An antibody Fv against a cytoplasmic protein from Plesiomonas

A protein surface built from strands sets a binder a mixed chemical problem, because charged side chains, nonpolar patches and exposed backbone lie close together. Covering the nonpolar parts can strip water from their polar neighbours, which then need new partners. The target here, a cytoplasmic protein from Plesiomonas, presented such a surface with a short loop beside it.

Target sequence: MKLNETHVYACSPEQLLPYFTAPERVVAKYQGLKADKVRVMDHEVDGDSVTIATSRDMKNNAPAMLRSVLGDSNRLQQYEQWQLQENYYQCRIKVELVGIPVSIEGTLLITPTAEGCQNQIALDISCGIPFIGGKVTDYIVRDCRALMQSEYRYLQQQISADITTA

Starting antibody Fv: VH: QVQLVQSGAEVKKPGASVKVSCKASGYTFIYYDINWVRQAPRQGLEWMGMIEPEDGETRYAQKFKDRVTMTRDTSTSTVYMELSSLRSEDTAVYYCARSSRMRWWKPMTYWGQGTLVTVSS VL: DIVMTQTPLSLSVTPGQPASISCRSSESLLDANGNNFLYWYLHKPGQPPQLLIYLASNRASGVPDRFSGSGSGTDFTLKISRVEAEDVGVYYCMQNLEDPYTFGGGTKVEIK

Co-folded model of the target and the binder:
Amino acid sequence: MKLNETHVYACSPEQLLPYFTAPERVVAKYQGLKADKVRVMDHEVDGDSVTIATSRDMKNNAPAMLRSVLGDSNRLQQYEQWQLQENYYQCRIKVELVGIPVSIEGTLLITPTAEGCQNQIALDISCGIPFIGGKVTDYIVRDCRALMQSEYRYLQQQISADITTA
Amino acid sequence: QVQLVQSGAEVKKPGASVKVSCKASGYTFIYYDINWVRQAPRQGLEWMGMIEPEDGETRYAQKFKDRVTMTRDTSTSTVYMELSSLRSEDTAVYYCARSSRMRWWKPMTYWGQGTLVTVSS
Amino acid sequence: DIVMTQTPLSLSVTPGQPASISCRSSESLLDANGNNFLYWYLHKPGQPPQLLIYLASNRASGVPDRFSGSGSGTDFTLKISRVEAEDVGVYYCMQNLEDPYTFGGGTKVEIK
Repeated sequence: MKLNETHVYACSPEQLLPYFTAPERVVAKYQGLKADKVRVMDHEVDGDSVTIATSRDMKNNAPAMLRSVLGDSNRLQQYEQWQLQENYYQCRIKVELVGIPVSIEGTLLITPTAEGCQNQIALDISCGIPFIGGKVTDYIVRDCRALMQSEYRYLQQQISADITTA
Repeated sequence: QVQLVQSGAEVKKPGASVKVSCKASGYTFIYYDINWVRQAPRQGLEWMGMIEPEDGETRYAQKFKDRVTMTRDTSTSTVYMELSSLRSEDTAVYYCARSSRMRWWKPMTYWGQGTLVTVSS
Repeated sequence: DIVMTQTPLSLSVTPGQPASISCRSSESLLDANGNNFLYWYLHKPGQPPQLLIYLASNRASGVPDRFSGSGSGTDFTLKISRVEAEDVGVYYCMQNLEDPYTFGGGTKVEIK
């Protein structure tokens, strides 16, 4: 199932990027989004390539019928591989719910705009659980969209605060 | 450049202990786990265990659990592996190896140069 | 412990010819998320081991595209499309699905 969003920011691509690639910024972001046990699991910079991976625990709002599969909370492990080009940044992203056959994969593309920059997000969400996998996928898509909107608002606030205090 | 530099070769008698150091540089020490792998003469590779430098948590192969202790010093970015009650079959080259903390990602990507430990009577 | 069985034990290859190495695990290495926890390492004389393939089929950084991995569950294969002199060494498969991590017995590759 596809999920596409475009997020816009009143900052340069270079000002936005650390919120995705700087470990301390990423940890603070997920803590601000009420995640538990936020950990950096990989961070490597090699020329124009940045790898960052994190783990976090999130409580879910799953319907009762899905609780036997999803439980009360989930451990999310997120891998991002960024390629930093002169005029744009692109990322291949993968997110797994540990122990649950849900796959979230896709791309992020940060490009400049006249007013600042934008992040184009394209995700493909699937679940391999027989019989109920479609309902699980529907829930995960809604939950992912809500989390992406929360992250978007958080980043807009942080960018505004950083500009004011700089 | 990611680098793991191990302490030098050691000769020990049966029943003694050995402590091998592995000093890490070129990356953020607490973001990665350190594994210990050994290879006895004319044998394959054998995983001994690992340590998470951030909190000092360890996991040991059952074979070594009663004899191995792994520790770290975050101020020097150094991991130590101590093997006690040495036997002649513990003669091997001992490697430290850095893993992503994502177990399934890229385990043991950067390796130390190896430390020869010889146990002889 | 998960037992890893490699075949053949040794392989003598004419330069430029293909090579194929098999690894079989005593238990499935496929987890609930669809990852095969299978890795290939090359141990050259006088050097520490080098990661070649992660998660059964992905080449590690800097590994030539003549190396490829395949398989799922319990049966895995490493292929070298054209063996070069620099490929000499002992090849190991490894699993980290469960503790202890275990290696195959190794496959020695030599040039004829």

All structures and outcomes came from computational prediction rather than measurement. Residues are numbered sequentially along each chain, not by an antibody convention.

In the starting model, heavy-chain CDR-H3 lay across target Met41, Asp42, Gln77 and Tyr79, while light-chain CDR-L1 reached target Glu96 and the loop at Gly99. Each variant was built on the current lead, initially this starting design.

The first variant combined heavy-chain Met108Ser with light-chain Asn33His. Judged against the starting design, the pair conferred improved predicted binding. In CDR-L1, the asparagine had rested against target Glu96 and hydrogen-bonded to the target backbone at Leu97, Gly99 and Ile100. Histidine bonded to that backbone at Leu97, Ile100 and Val102, added a hydrogen bond to Glu96 and lay against Pro101. A ring with polar nitrogens plausibly suited this mix of partners. Heavy-chain position 108 made no lasting contact before or after, although its contribution could not be separated. Both changes were carried forward.

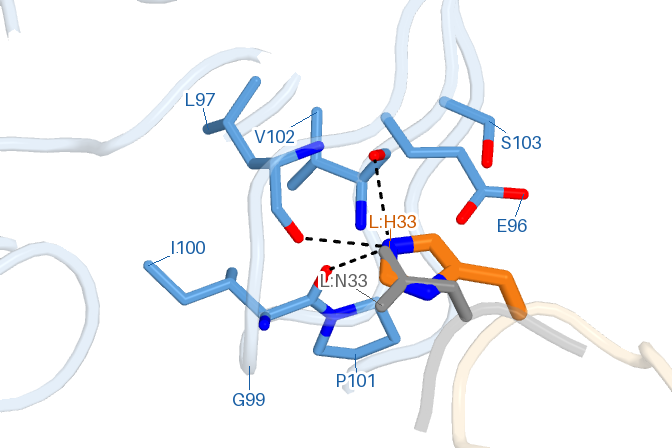
Light-chain Asn33His beside target Glu96, Leu97 and Gly99 to Ser103, with the old side chain gray, the new one orange and target residues blue. The close-ups each come from a single predicted structure, whose polar contacts are dashed; the discussion ignores those that don't recur across predictions.

For the variant carrying heavy-chain Tyr31Asn and Trp104Tyr, predicted association was strongly disfavored relative to the current lead. In CDR-H1, Tyr31 had covered target Pro23, Val40 and His43, whereas asparagine reached only Val40. In CDR-H3, Trp104 had spanned target Gln77, Tyr79, Lys94 and Glu96, whereas tyrosine engaged only Glu96. Both smaller side chains gave up packing, so either could have caused the decline, and neither was kept.

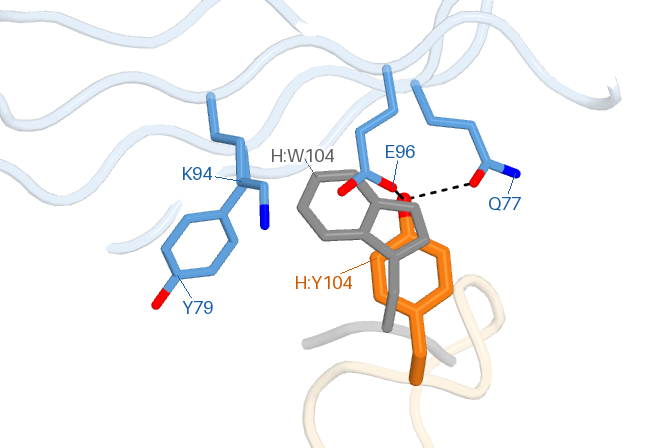
Heavy-chain Trp104Tyr with target Gln77, Tyr79, Lys94 and Glu96.

Once heavy-chain Met102His and light-chain Asn35Trp were introduced, the Fv became a much weaker binder in the prediction. The CDR-H3 methionine had nestled against target Met41, Ala53 and Gln77; histidine kept Met41, turned toward Tyr79 and hydrogen-bonded to Asp42. The CDR-L1 asparagine had hydrogen-bonded to target Glu96, while tryptophan leaned on Lys94 instead. Depriving that carboxylate of a partner may have been costly, but the changes were not tested apart. Both were dropped.

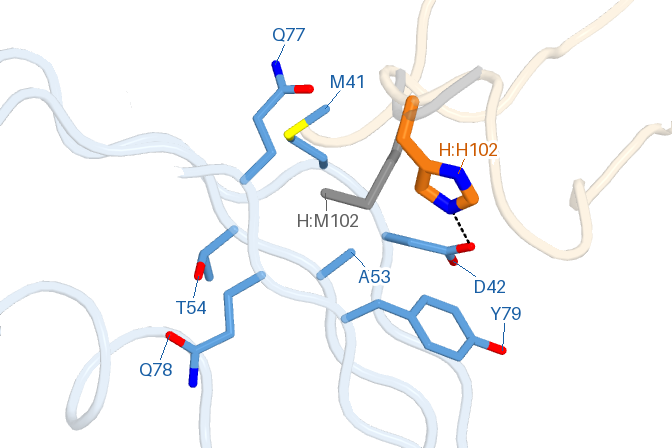
Heavy-chain Met102His among target Met41, Asp42, Ala53, Gln77 and Tyr79.

Incorporating heavy-chain Trp105Phe and light-chain Ala32Val boosted predicted affinity. Both positions kept their partners, target Tyr79 for the CDR-H3 ring and target Pro101 for the CDR-L1 side chain. Valine may have offered the proline more nonpolar surface. Nearby, heavy-chain Ser100 settled against target Asp42, and light-chain Asn35 gained a hydrogen bond to target Lys94. This variant became the current lead.

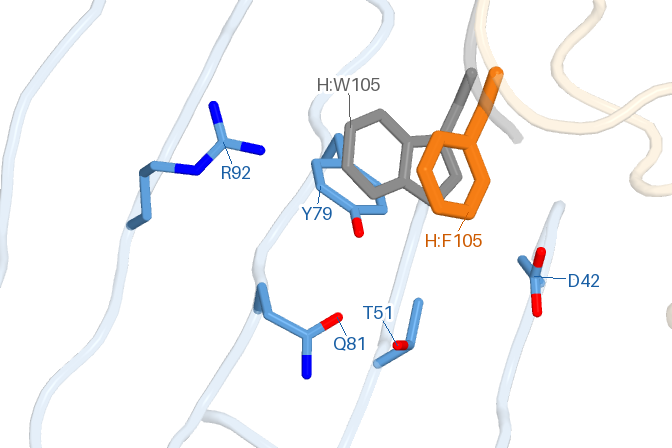
Heavy-chain Trp105Phe near target Asp42, Thr51 and Tyr79.

Judged against the current lead, heavy-chain Tyr32Gln with Trp104His conferred diminished predicted binding. In CDR-H1, glutamine preserved the tyrosine's hydrogen bond to target Asp42 but lost its packing there and its bond to the His43 backbone. Of the tryptophan's broad contacts, histidine retained only a hydrogen bond to target Glu96. Heavy-chain Ser100 and Arg101 also lost their bonds to the target Met41 backbone, suggesting a looser hold on that strand. The pair was discarded.

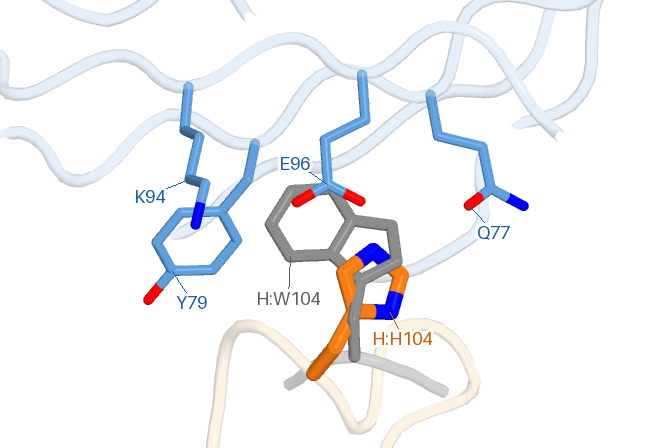
Heavy-chain Trp104His with target Gln77, Tyr79, Lys94 and Glu96.

For the variant carrying heavy-chain Met102Ala and light-chain Asp99Val, modelled association was about on par with the current lead. Methionine had contacted target Met41, Ala53, Gln77 and Gln78, while alanine only grazed the surface. The CDR-L3 position had no stable partner in either form. Heavy-chain Trp104 now reached target Met41, and light-chain Val32 covered more of the target loop, which may have compensated. The current lead stayed.

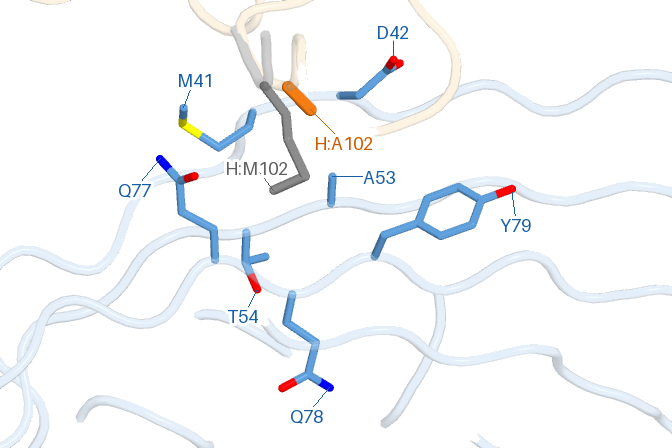
Heavy-chain Met102Ala near target Met41, Ala53, Gln77 and Gln78.

Once heavy-chain Met102His and Trp104His were introduced together, the Fv was predicted to bind neither appreciably tighter nor weaker. Heavy-chain His102 exchanged part of the methionine's packing for contact with target Tyr79 and a hydrogen bond to Asp42, while heavy-chain His104 engaged only target Glu96. The tryptophan was therefore replaceable in this setting. The result also cast suspicion on light-chain Asn35Trp for the earlier decline with heavy-chain Met102His. Neither histidine was retained.

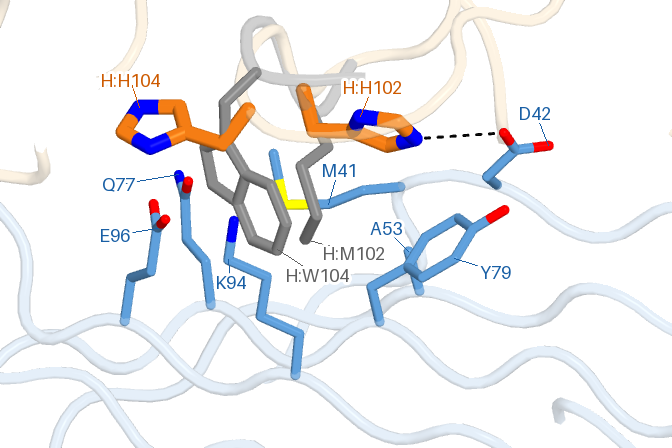
Heavy-chain Met102His and Trp104His with target Met41, Asp42, Tyr79 and Glu96.

Incorporating heavy-chain Ser100Tyr and light-chain Asp31Arg sharply reduced predicted affinity. The CDR-H3 serine had hydrogen-bonded to target Asp42 and the Met41 backbone, and the CDR-L1 aspartate had sat near the like charge of target Glu96. The variant could not be placed reliably on the target, so its contacts offered no explanation. Reversing the charge looked reasonable on paper, and crowding by tyrosine was one possible cause of the loss. Both changes were set aside.

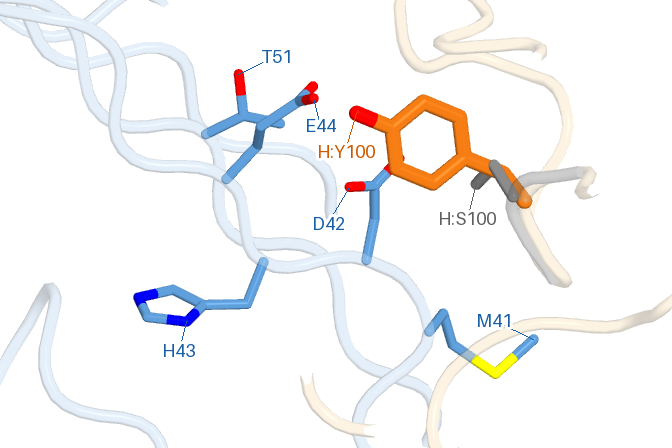
Heavy-chain Ser100Tyr, with the variant laid onto the earlier design's pose, near target Met41, Asp42, His43 and Glu44.

Judged against the current lead, heavy-chain Ser100Trp with Trp104Arg conferred greatly diminished predicted binding. The new tryptophan lost the serine's hydrogen bonds and found no lasting contact. Arginine formed a salt bridge with target Glu96 but abandoned Gln77, Tyr79 and Lys94, and the Fv shifted on the target. A large ring at heavy-chain position 100 had again accompanied a steep decline, suggesting limited room there. The variant was not adopted.

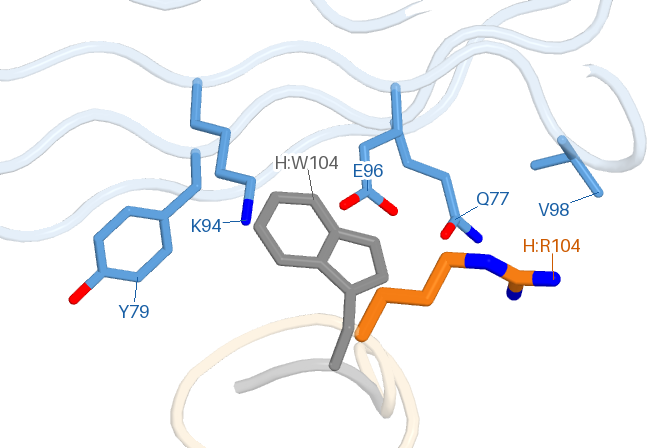
Heavy-chain Trp104Arg with target Gln77, Tyr79, Lys94 and Glu96.

For the variant carrying heavy-chain Phe105Trp and light-chain His33Phe, computed association was strongly disfavored relative to the current lead. The restored tryptophan kept target Tyr79 and added contacts with Asp42 and Thr51. The new phenylalanine lay along target Glu96 and Ile100 to Ser103 but made none of the histidine's hydrogen bonds. Covering polar groups without satisfying them probably hurt, although the return of tryptophan could have contributed. Neither change was kept.

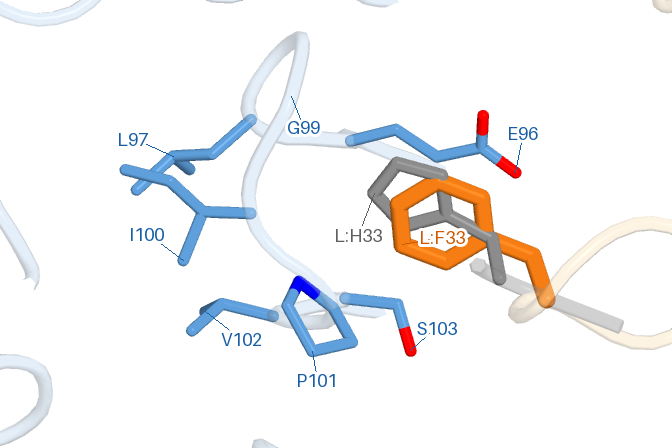
Light-chain His33Phe beside target Glu96, Leu97 and Gly99 to Ser103.

Once heavy-chain Glu52Asp and Phe105Val were introduced, the Fv became a tighter binder in the prediction. In CDR-H2, the glutamate had lacked a steady partner in the current lead, whereas the shorter aspartate formed a salt bridge with target Arg39. Valine still touched target Tyr79, so that contact did not require a ring. Heavy-chain Ser108 also gained a hydrogen bond to target Glu44, though Ser100 of the same loop lost contacts. Both changes were carried forward, their shares of the gain unresolved.

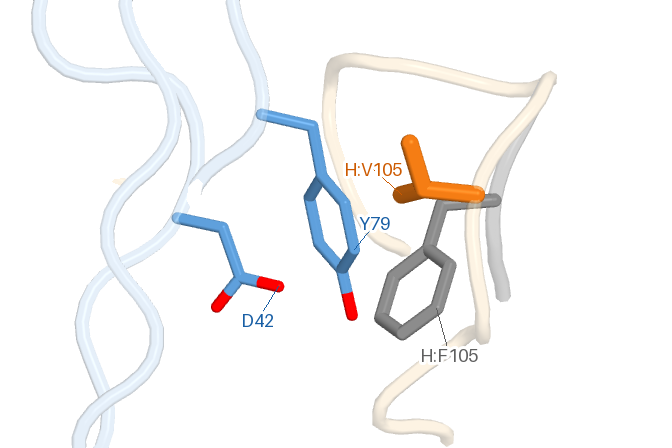
Heavy-chain Phe105Val with target Asp42 and Tyr79.

Incorporating heavy-chain Tyr32Phe and Ser108Lys left predicted affinity essentially unaltered. Phenylalanine rested on target Asp42 and His43 but, lacking the hydroxyl, no longer hydrogen-bonded to them. In CDR-H3, lysine traded the serine's bond to target Glu44 for a salt bridge with Asp42 and a hydrogen bond to Tyr79. Gains and losses may have cancelled, and the current lead stood.

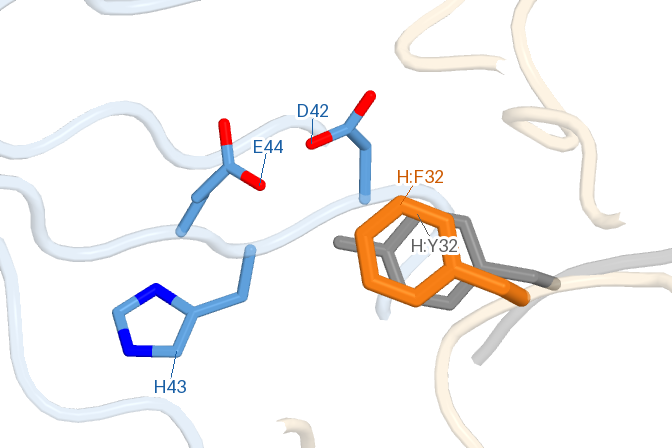
Heavy-chain Tyr32Phe with target Asp42, His43 and Glu44.

Judged against the current lead, heavy-chain Asp33Tyr with Val105Phe conferred no clear change in predicted binding. The CDR-H1 position made no persistent contact either way. Phenylalanine reached target Asp42 and Thr51 as well as Tyr79, but heavy-chain Ser108 lost its bond to target Glu44. The extra packing brought no evident net benefit, and the pair was left out.

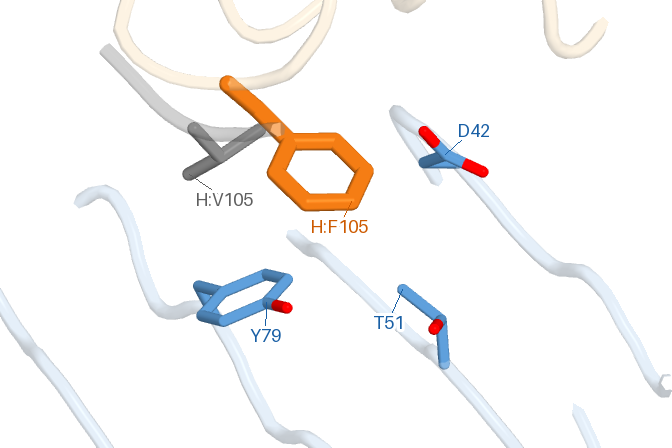
Heavy-chain Val105Phe with target Asp42, Thr51 and Tyr79.

For the variant carrying heavy-chain Asp52Arg and Asp55Thr, predicted association was disfavored relative to the current lead. In CDR-H2, Asp52 had paired with target Arg39, which the other aspartate only brushed. Neither replacement held a contact. Removing acids and placing a positive charge near that arginine probably spoiled the electrostatic match. These changes were dropped.

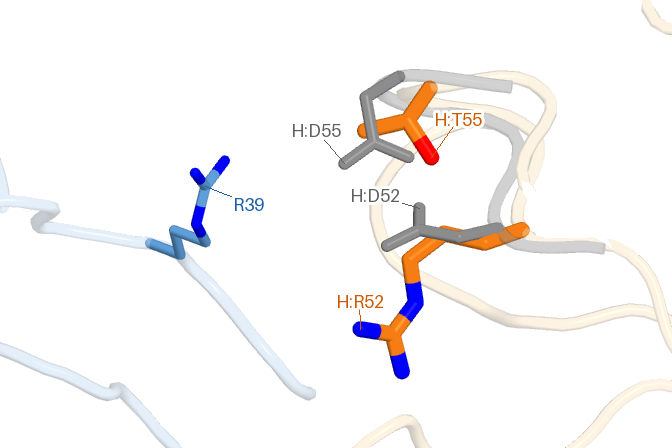
Heavy-chain Asp52Arg and Asp55Thr with target Arg39.

The best design overall carried heavy-chain Glu52Asp, Trp105Val and Met108Ser with light-chain Ala32Val and Asn33His. It was predicted to bind far better than the start, with a confidently modelled interface.

Final sequence: VH: QVQLVQSGAEVKKPGASVKVSCKASGYTFIYYDINWVRQAPRQGLEWMGMIDPEDGETRYAQKFKDRVTMTRDTSTSTVYMELSSLRSEDTAVYYCARSSRMRWVKPSTYWGQGTLVTVSS VL: DIVMTQTPLSLSVTPGQPASISCRSSESLLDVHGNNFLYWYLHKPGQPPQLLIYLASNRASGVPDRFSGSGSGTDFTLKISRVEAEDVGVYYCMQNLEDPYTFGGGTKVEIK

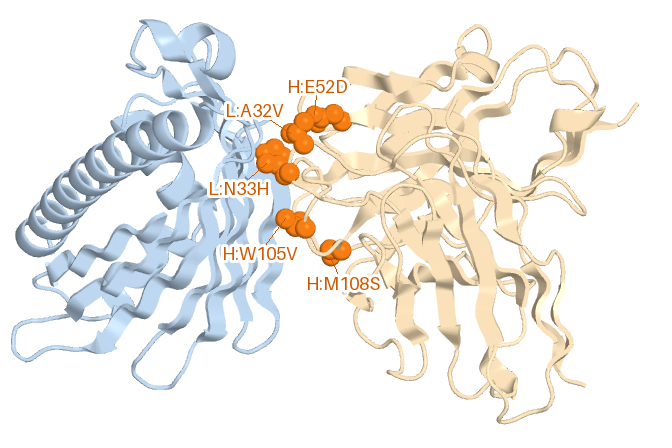
The whole final complex, with the target pale blue, the binder pale orange and side chains that differ from the start as orange spheres.

Because changes came in pairs, the preferences of single positions remained inferences. On the light chain, the predictions favored a hydrogen-bonding ring at position 33 for target Glu96 and the nearby backbone, a compact nonpolar residue at 32 against target Pro101, and a small polar one at 35. On the heavy chain, they favored an acid at 52 facing target Arg39, aromatic rings at 31 and 32 along the target strand from Val40 to His43, and a broad tryptophan at 104, although histidines at 102 and 104 together did about as well. Heavy-chain Arg98 and Arg101, never varied, held target Glu44 and Met41, respectively. Valine sufficed at heavy-chain 105, a polar residue suited 108, and 102 was tolerant. The predictions argued against bulky rings at heavy-chain 100, positive charge at heavy-chain 52, and trading the hydrogen bonds of CDR-L1 for nonpolar bulk.